# Mutating a minibinder against a Ureaplasma 4'-phosphopantetheinyl transferase superfamily protein

A lone lysine stands out at this site, the only residue contributed by a helix to a surface of strands and loops. The target is a 4'-phosphopantetheinyl transferase superfamily protein from Ureaplasma, possibly just one domain of it.

Target: MQLRHGIDLINLQRKELKNNILAKRVLTKNEYQFYLNHSNSSWVLGVIFSCKEAVMKAFYLQYLYDDIEIKITKGPWLVHIKNQPTNLILTTSFEDNLMIASVIGHL

Starting minibinder, 85 residues: DEELEVMIKVIIAPSALEALASAVRREMGRGEEDVYVKDGAVYVRLRSERDIKLFTRALARVLLSRAAAGEGSADDIVIEEVEEQ

A model of the two together, with the target as the first chain:
Amino acid sequence: MQLRHGIDLINLQRKELKNNILAKRVLTKNEYQFYLNHSNSSWVLGVIFSCKEAVMKAFYLQYLYDDIEIKITKGPWLVHIKNQPTNLILTTSFEDNLMIASVIGHL
Amino acid sequence: DEELEVMIKVIIAPSALEALASAVRREMGRGEEDVYVKDGAVYVRLRSERDIKLFTRALARVLLSRAAAGEGSADDIVIEEVEEQ
């Protein structure tokens, strides 16, 4: 079984991240509630968007945005796919306005 | 923590090879026997899920630093599981 990997780089200052239409397209219902209730909603959207892009790249774009849910926690952030937890290792790193999301593992 | 032994080959820009190897060694607490540059790639021996987590953290940092300096794209990284020789 081969390890899957996907990486995404995003600029968190992109003006599109202030766009509620993008948020509705990208976020699950649970993520959208978190986004609405967060003091920095653009950041939430950007972070989740980049994490989902990394997941989608890791699996040859076979999952839709709504298939993927990112659980932002104080510990390791978690990836759920089609409402099932996964053992995927999601790592994020930030510098200035830039963020890298890295996903590695198996399903 | 389950014990495993997997060797991965990381194909990355030549200018990043030693930076990645160094960052991975530091993050994982491993030496050159477990993390080395050979034939234009970085090889990493992974012995646990924790090793995978530490490796991905080191990789993300290297890529972020390079992107901030205008030196490349995350799109060109290839990671392969390989057989040990």

The binder meets the target mainly through its second helix, helped by a loop and its fourth strand. All structures and binding outcomes here are computed, and none has been measured. Each step mutates the running best.

## L59M

The L59M variant looks like neither a better nor a worse binder than the running best in the predictions. On helix 2, leucine only grazes the target's I7, whereas methionine rests against it. The binder's I77 loses contact with that same residue, so the gain may be offset. L59 stays.

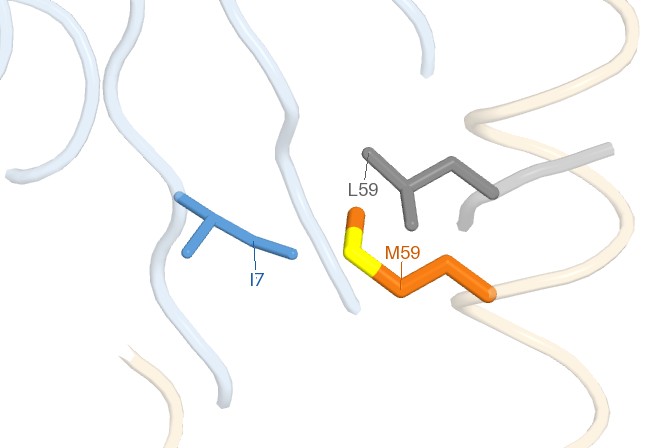
L59M near the target's I7, with the old side chain in gray, the new in orange and target residues in blue. In every panel, a dashed line is a polar contact in that particular model; the description keeps to bonds found in a majority of the models.

## T56R + E81Y

Against the target, T56R + E81Y is predicted to perform worse than the running best. T56, on helix 2, lay against the target's T91 and I104, while E81, on strand 4, made a backbone hydrogen bond to its Q2. The variant has no reliable pose, so neither mutation can be singled out. Both are dropped.

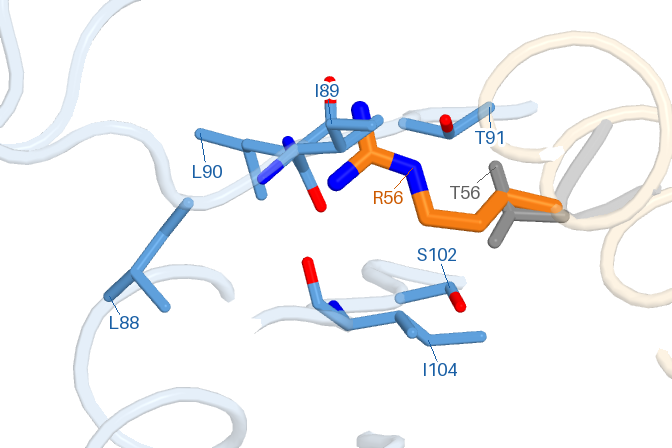
T56R overlaid on the earlier design's pose, near the target's T91, S102 and I104.

## T56N

With T56N, the binder is predicted to be far tighter than the running best. Asparagine keeps the contact with the target's I104 and hydrogen-bonds to T91 and S102, including the S102 backbone. Its amide can both donate and accept hydrogen bonds, which probably suits these hydroxyl-bearing strands. N56 is carried forward.

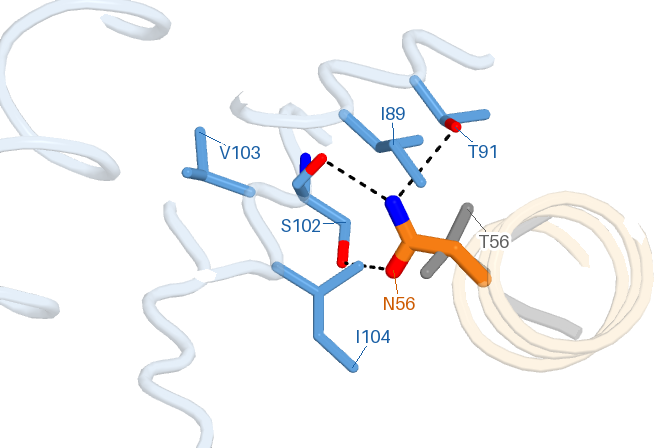
T56N beside the target's T91, S102 and I104.

## I52L

The I52L variant looks like a better binder than the running best in the model. Both side chains meet the target's hydrophobic I89 and I104 from helix 2, and leucine loses a contact with L3 in this structure. The contacts do not explain the gain. L52 is kept.

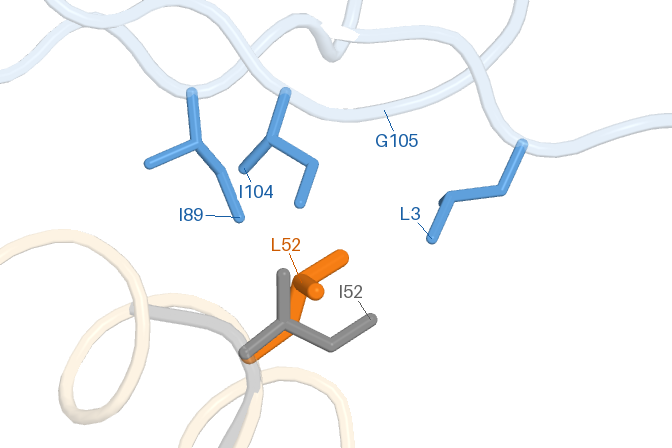
I52L among the target's L3, I89 and I104.

## I77V

I77V is predicted to perform on par with the running best. In the loop, isoleucine merely brushes the target's H5, while the shorter valine sits against I7. Either branched hydrophobic residue seems acceptable, and I77 remains.

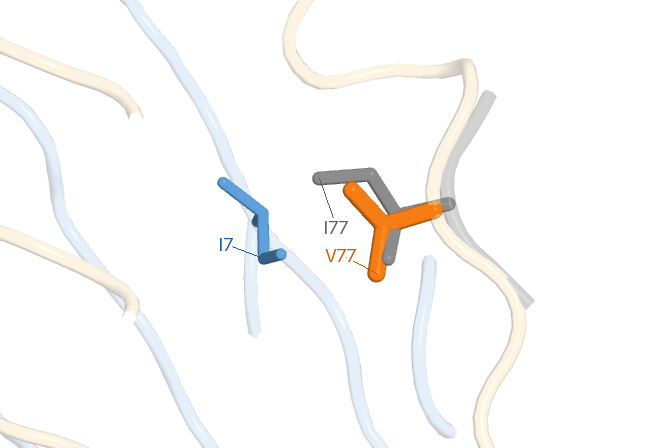
I77V next to the target's I7.

## K53E

Next comes K53E, computed to bind about as tightly as the running best. Lysine and glutamate both lean on the target's I89 from helix 2. Since reversing the charge matters little, the contact probably relies on the side chain's carbon stem. K53 stays.

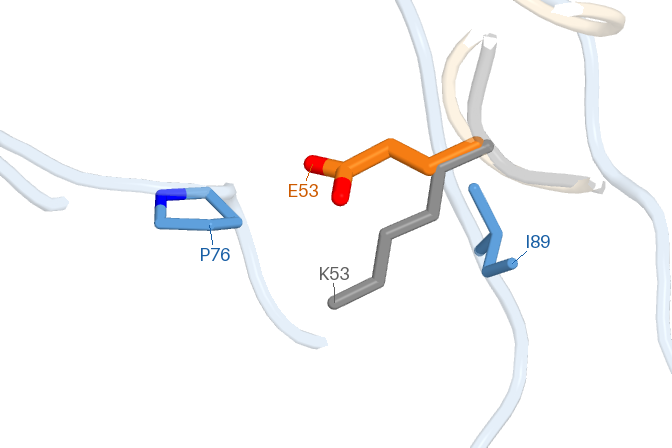
K53E with the target's P76 and I89.

## M7F + L63A

In the predictions, M7F + L63A looks like a better binder than the running best. Position 7, on the binder's first strand, has no stable target contact with either residue. On helix 2, L63 touched the target's I7, whereas A63 touches I100. A smaller side chain might let the helix settle differently, but neither mutation is tested alone. Both are carried forward.

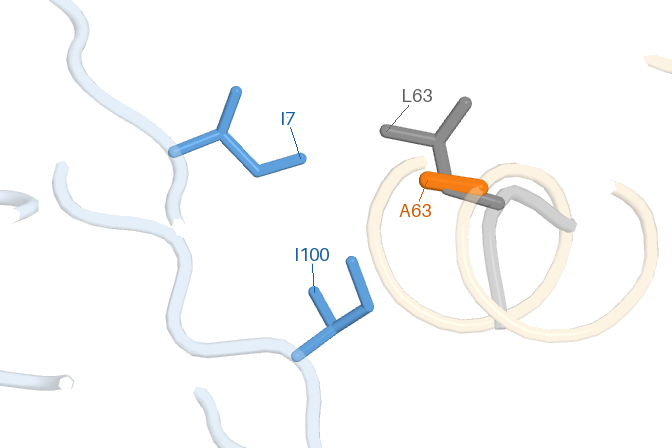
L63A with the target's I7 and I100.

## A60H

Against the target, A60H is predicted to perform far worse than the running best. On helix 2, alanine lightly touches the target's T91, S93, I100 and S102. Histidine presses on these and their neighbors, hydrogen-bonding to S93 and S102, but the binder's N56 loses its bond to the S102 backbone and its I104 contact. The ring probably crowds the site despite its new bonds. A60 is retained.

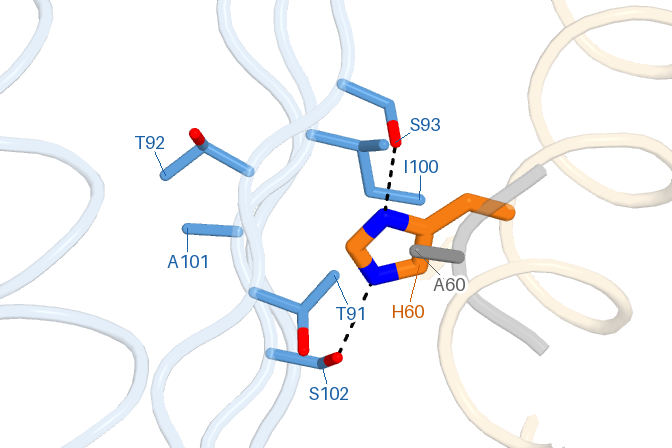
A60H facing the target's T91, S93, I100 and S102.

## A74Q + D75Q + I79T

Evaluated together, A74Q + D75Q + I79T gives a binder expected to be about as tight as the running best. In the loop, Q74 trades contact with the target's I7 for contact with L9 and a hydrogen bond to its backbone, while Q75 gives up the salt bridge to the target's K57. On strand 4, T79 stays against the target's H5 and adds a hydrogen bond. Gains and losses may cancel, or all may be small. None is kept.

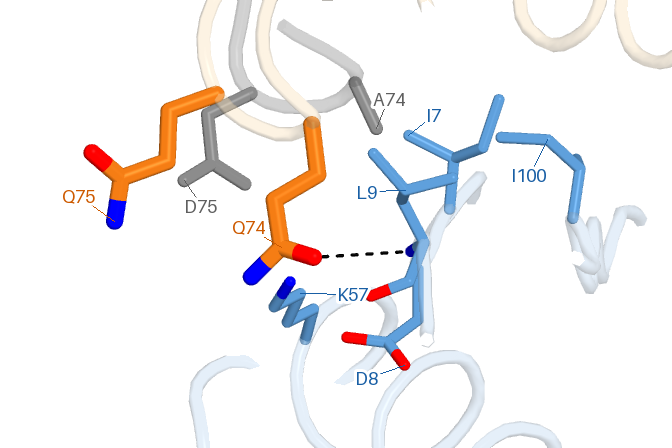
A74Q and D75Q near the target's I7, D8, L9 and K57.

## I79N

The I79N variant looks like a worse binder than the running best by computation. Like threonine, asparagine touches and hydrogen-bonds to the target's H5. Unlike threonine and isoleucine, it lacks the branching near the backbone that favors strands, which may explain the loss. I79 stays.

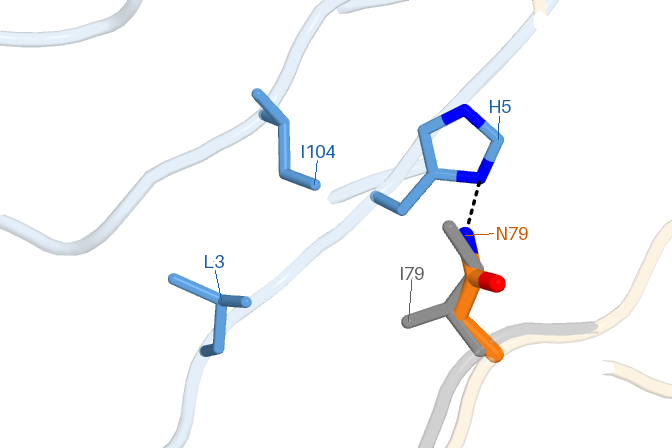
I79N with the target's L3, H5 and I104.

## E81T

E81T is predicted to perform far worse than the running best. Glutamate, at this stage, hydrogen-bonds to the backbone of the target's L3. Threonine lies against H5 instead, and the binder adopts a different pose. The longer side chain may help hold strand 4 in register, and E81 remains.

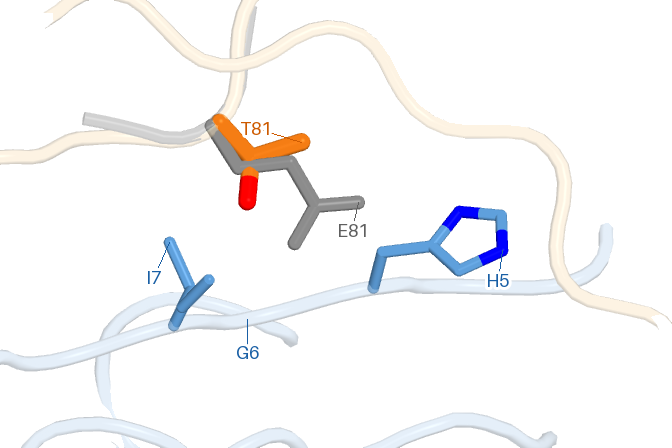
E81T near the target's H5, G6 and I7, with the old binder overlaid on the new pose.

## N56M + E81A

With N56M + E81A, the binder is predicted to be far looser than the running best. Both mutations remove hydrogen-bonding groups, and the pose shifts. M56 lands around the target's L9 and L98, A81 beside its H5 and I7, and the binder's L52, K53 and F55 all lose contacts. The two effects cannot be separated, and both mutations are discarded.

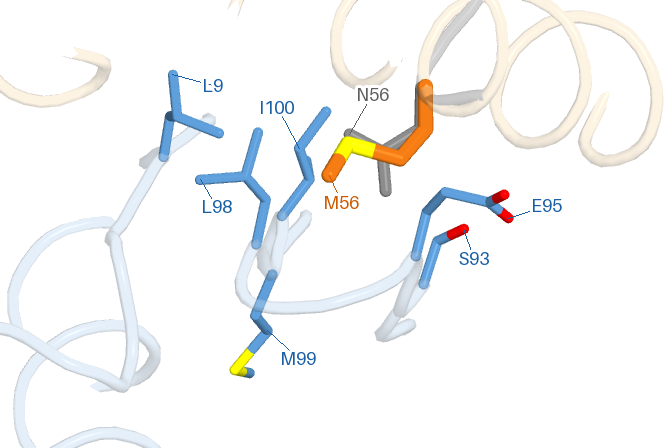
N56M near the target's L9, E95, L98 and I100, with the old binder overlaid on the new pose.

## F55Y + R57Q + A60I

The F55Y + R57Q + A60I variant looks like a far worse binder than the running best in the model. Along helix 2, Y55 keeps phenylalanine's contact with the target's I104, Q57 largely withdraws from T91, and I60 pushes against T91, T92, S93 and S102. The binder's L59, A63 and L64 each lose a contact. Crowding at position 60 is plausible, though not isolated. None is kept.

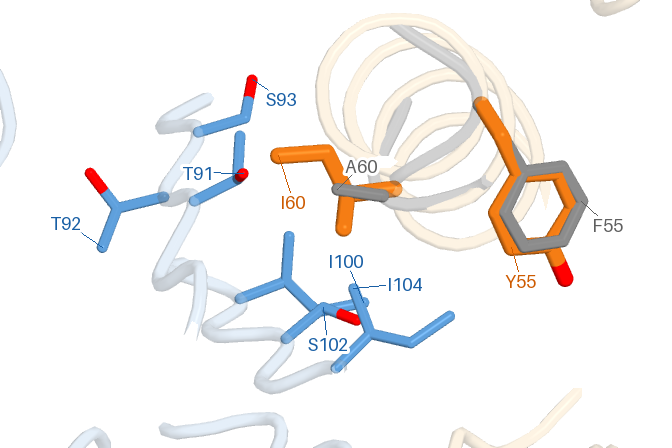
A60I and F55Y with the target's T91, S93, S102 and I104.

## R57A + A60L + L64Y

Against the target, R57A + A60L + L64Y is predicted to perform far worse than the running best. The binder's R57 had rested on the target's T91, and L64 in a broad patch including F94, L98 and I100. Larger residues at 60 and 64 may not fit, but no dependable pose emerges to check this. All are dropped.

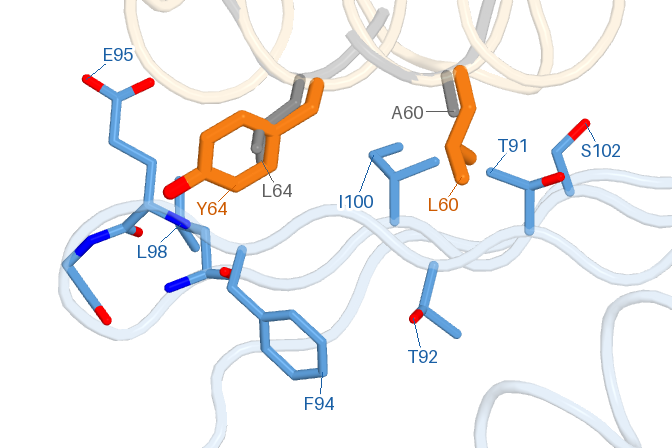
L64Y and A60L overlaid on the earlier design's pose, near the target's T91, F94, L98 and I100.

## D75S

Now D75S is evaluated, and it is computed to bind about as tightly as the running best. Serine loses the loop's salt bridge to the target's K57 and finds no lasting replacement. As with D75Q, the bridge appears dispensable, perhaps because water competes for both charges. D75 stays.

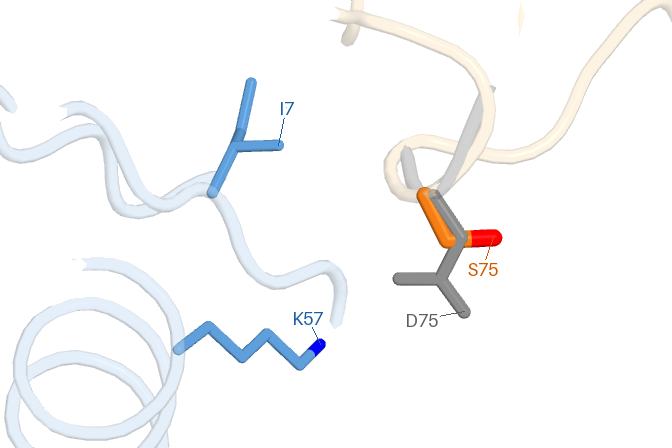
D75S near the target's I7 and K57.

## A60V + A68V + E81Q

The A60V + A68V + E81Q variant looks like a better binder than the running best in the predictions. V60 nestles against the target's T91, S93, I100 and S102, which alanine only skimmed, and the binder's N56 keeps its hydrogen bonds. Farther along helix 2, V68 firms up contact with the target's E95, while Q81 preserves the bond to its L3 backbone. Valine may fill the space at 60 without crowding it, but credit belongs to the combination, which is kept.

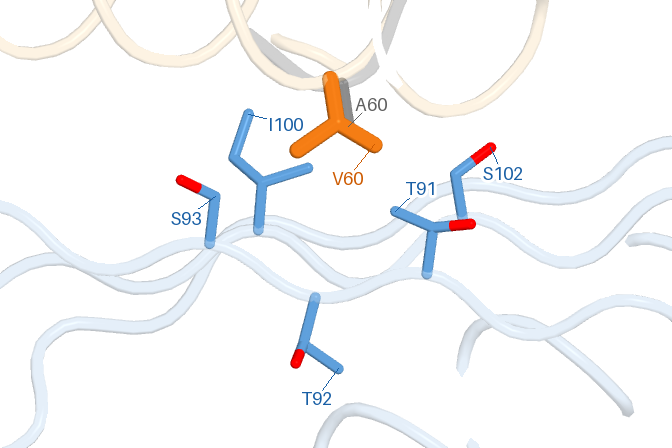
A60V facing the target's T91, S93, I100 and S102.

## The final design

The overall best carries M7F + I52L + T56N + A60V + L63A + A68V + E81Q. It is predicted to bind far better than the start, with a confidently modeled interface.

Final sequence: DEELEVFIKVIIAPSALEALASAVRREMGRGEEDVYVKDGAVYVRLRSERDLKLFNRALVRVALSRAVAGEGSADDIVIEQVEEQ

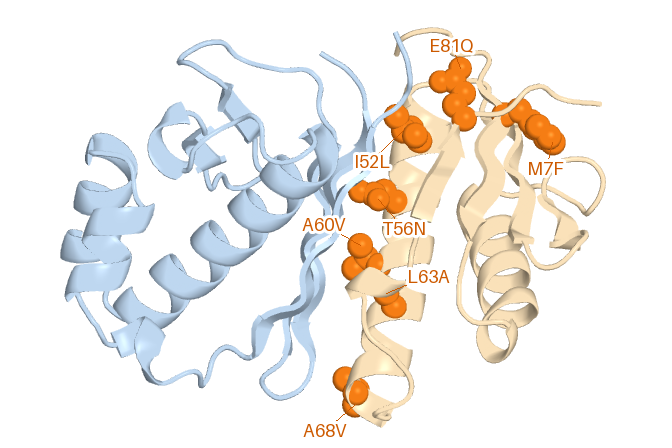
The final complex, with the target in pale blue, the binder in pale orange and side chains that differ from the start as orange spheres.

## What this target wants

The predictions favor a helix that pairs hydrogen bonding with compact packing. Asparagine at binder position 56, bonded to the target's T91 and S102, has the clearest support. Around it, leucine at 52 and phenylalanine at 55 cover the target's I104, and leucine at 64 meets its F94, L98 and I100. Position 60 appears to need alanine or valine, since every variant with something larger fares far worse.

On strand 4, the predictions favor a branched residue such as isoleucine at 79, and glutamate or glutamine at 81 to reach the target's L3 backbone. The charge at binder position 53 and the salt bridge from 75 seem to matter little. Avoid bulk at 60, short side chains at 81, and new contacts that come at the expense of N56's hydrogen bonds.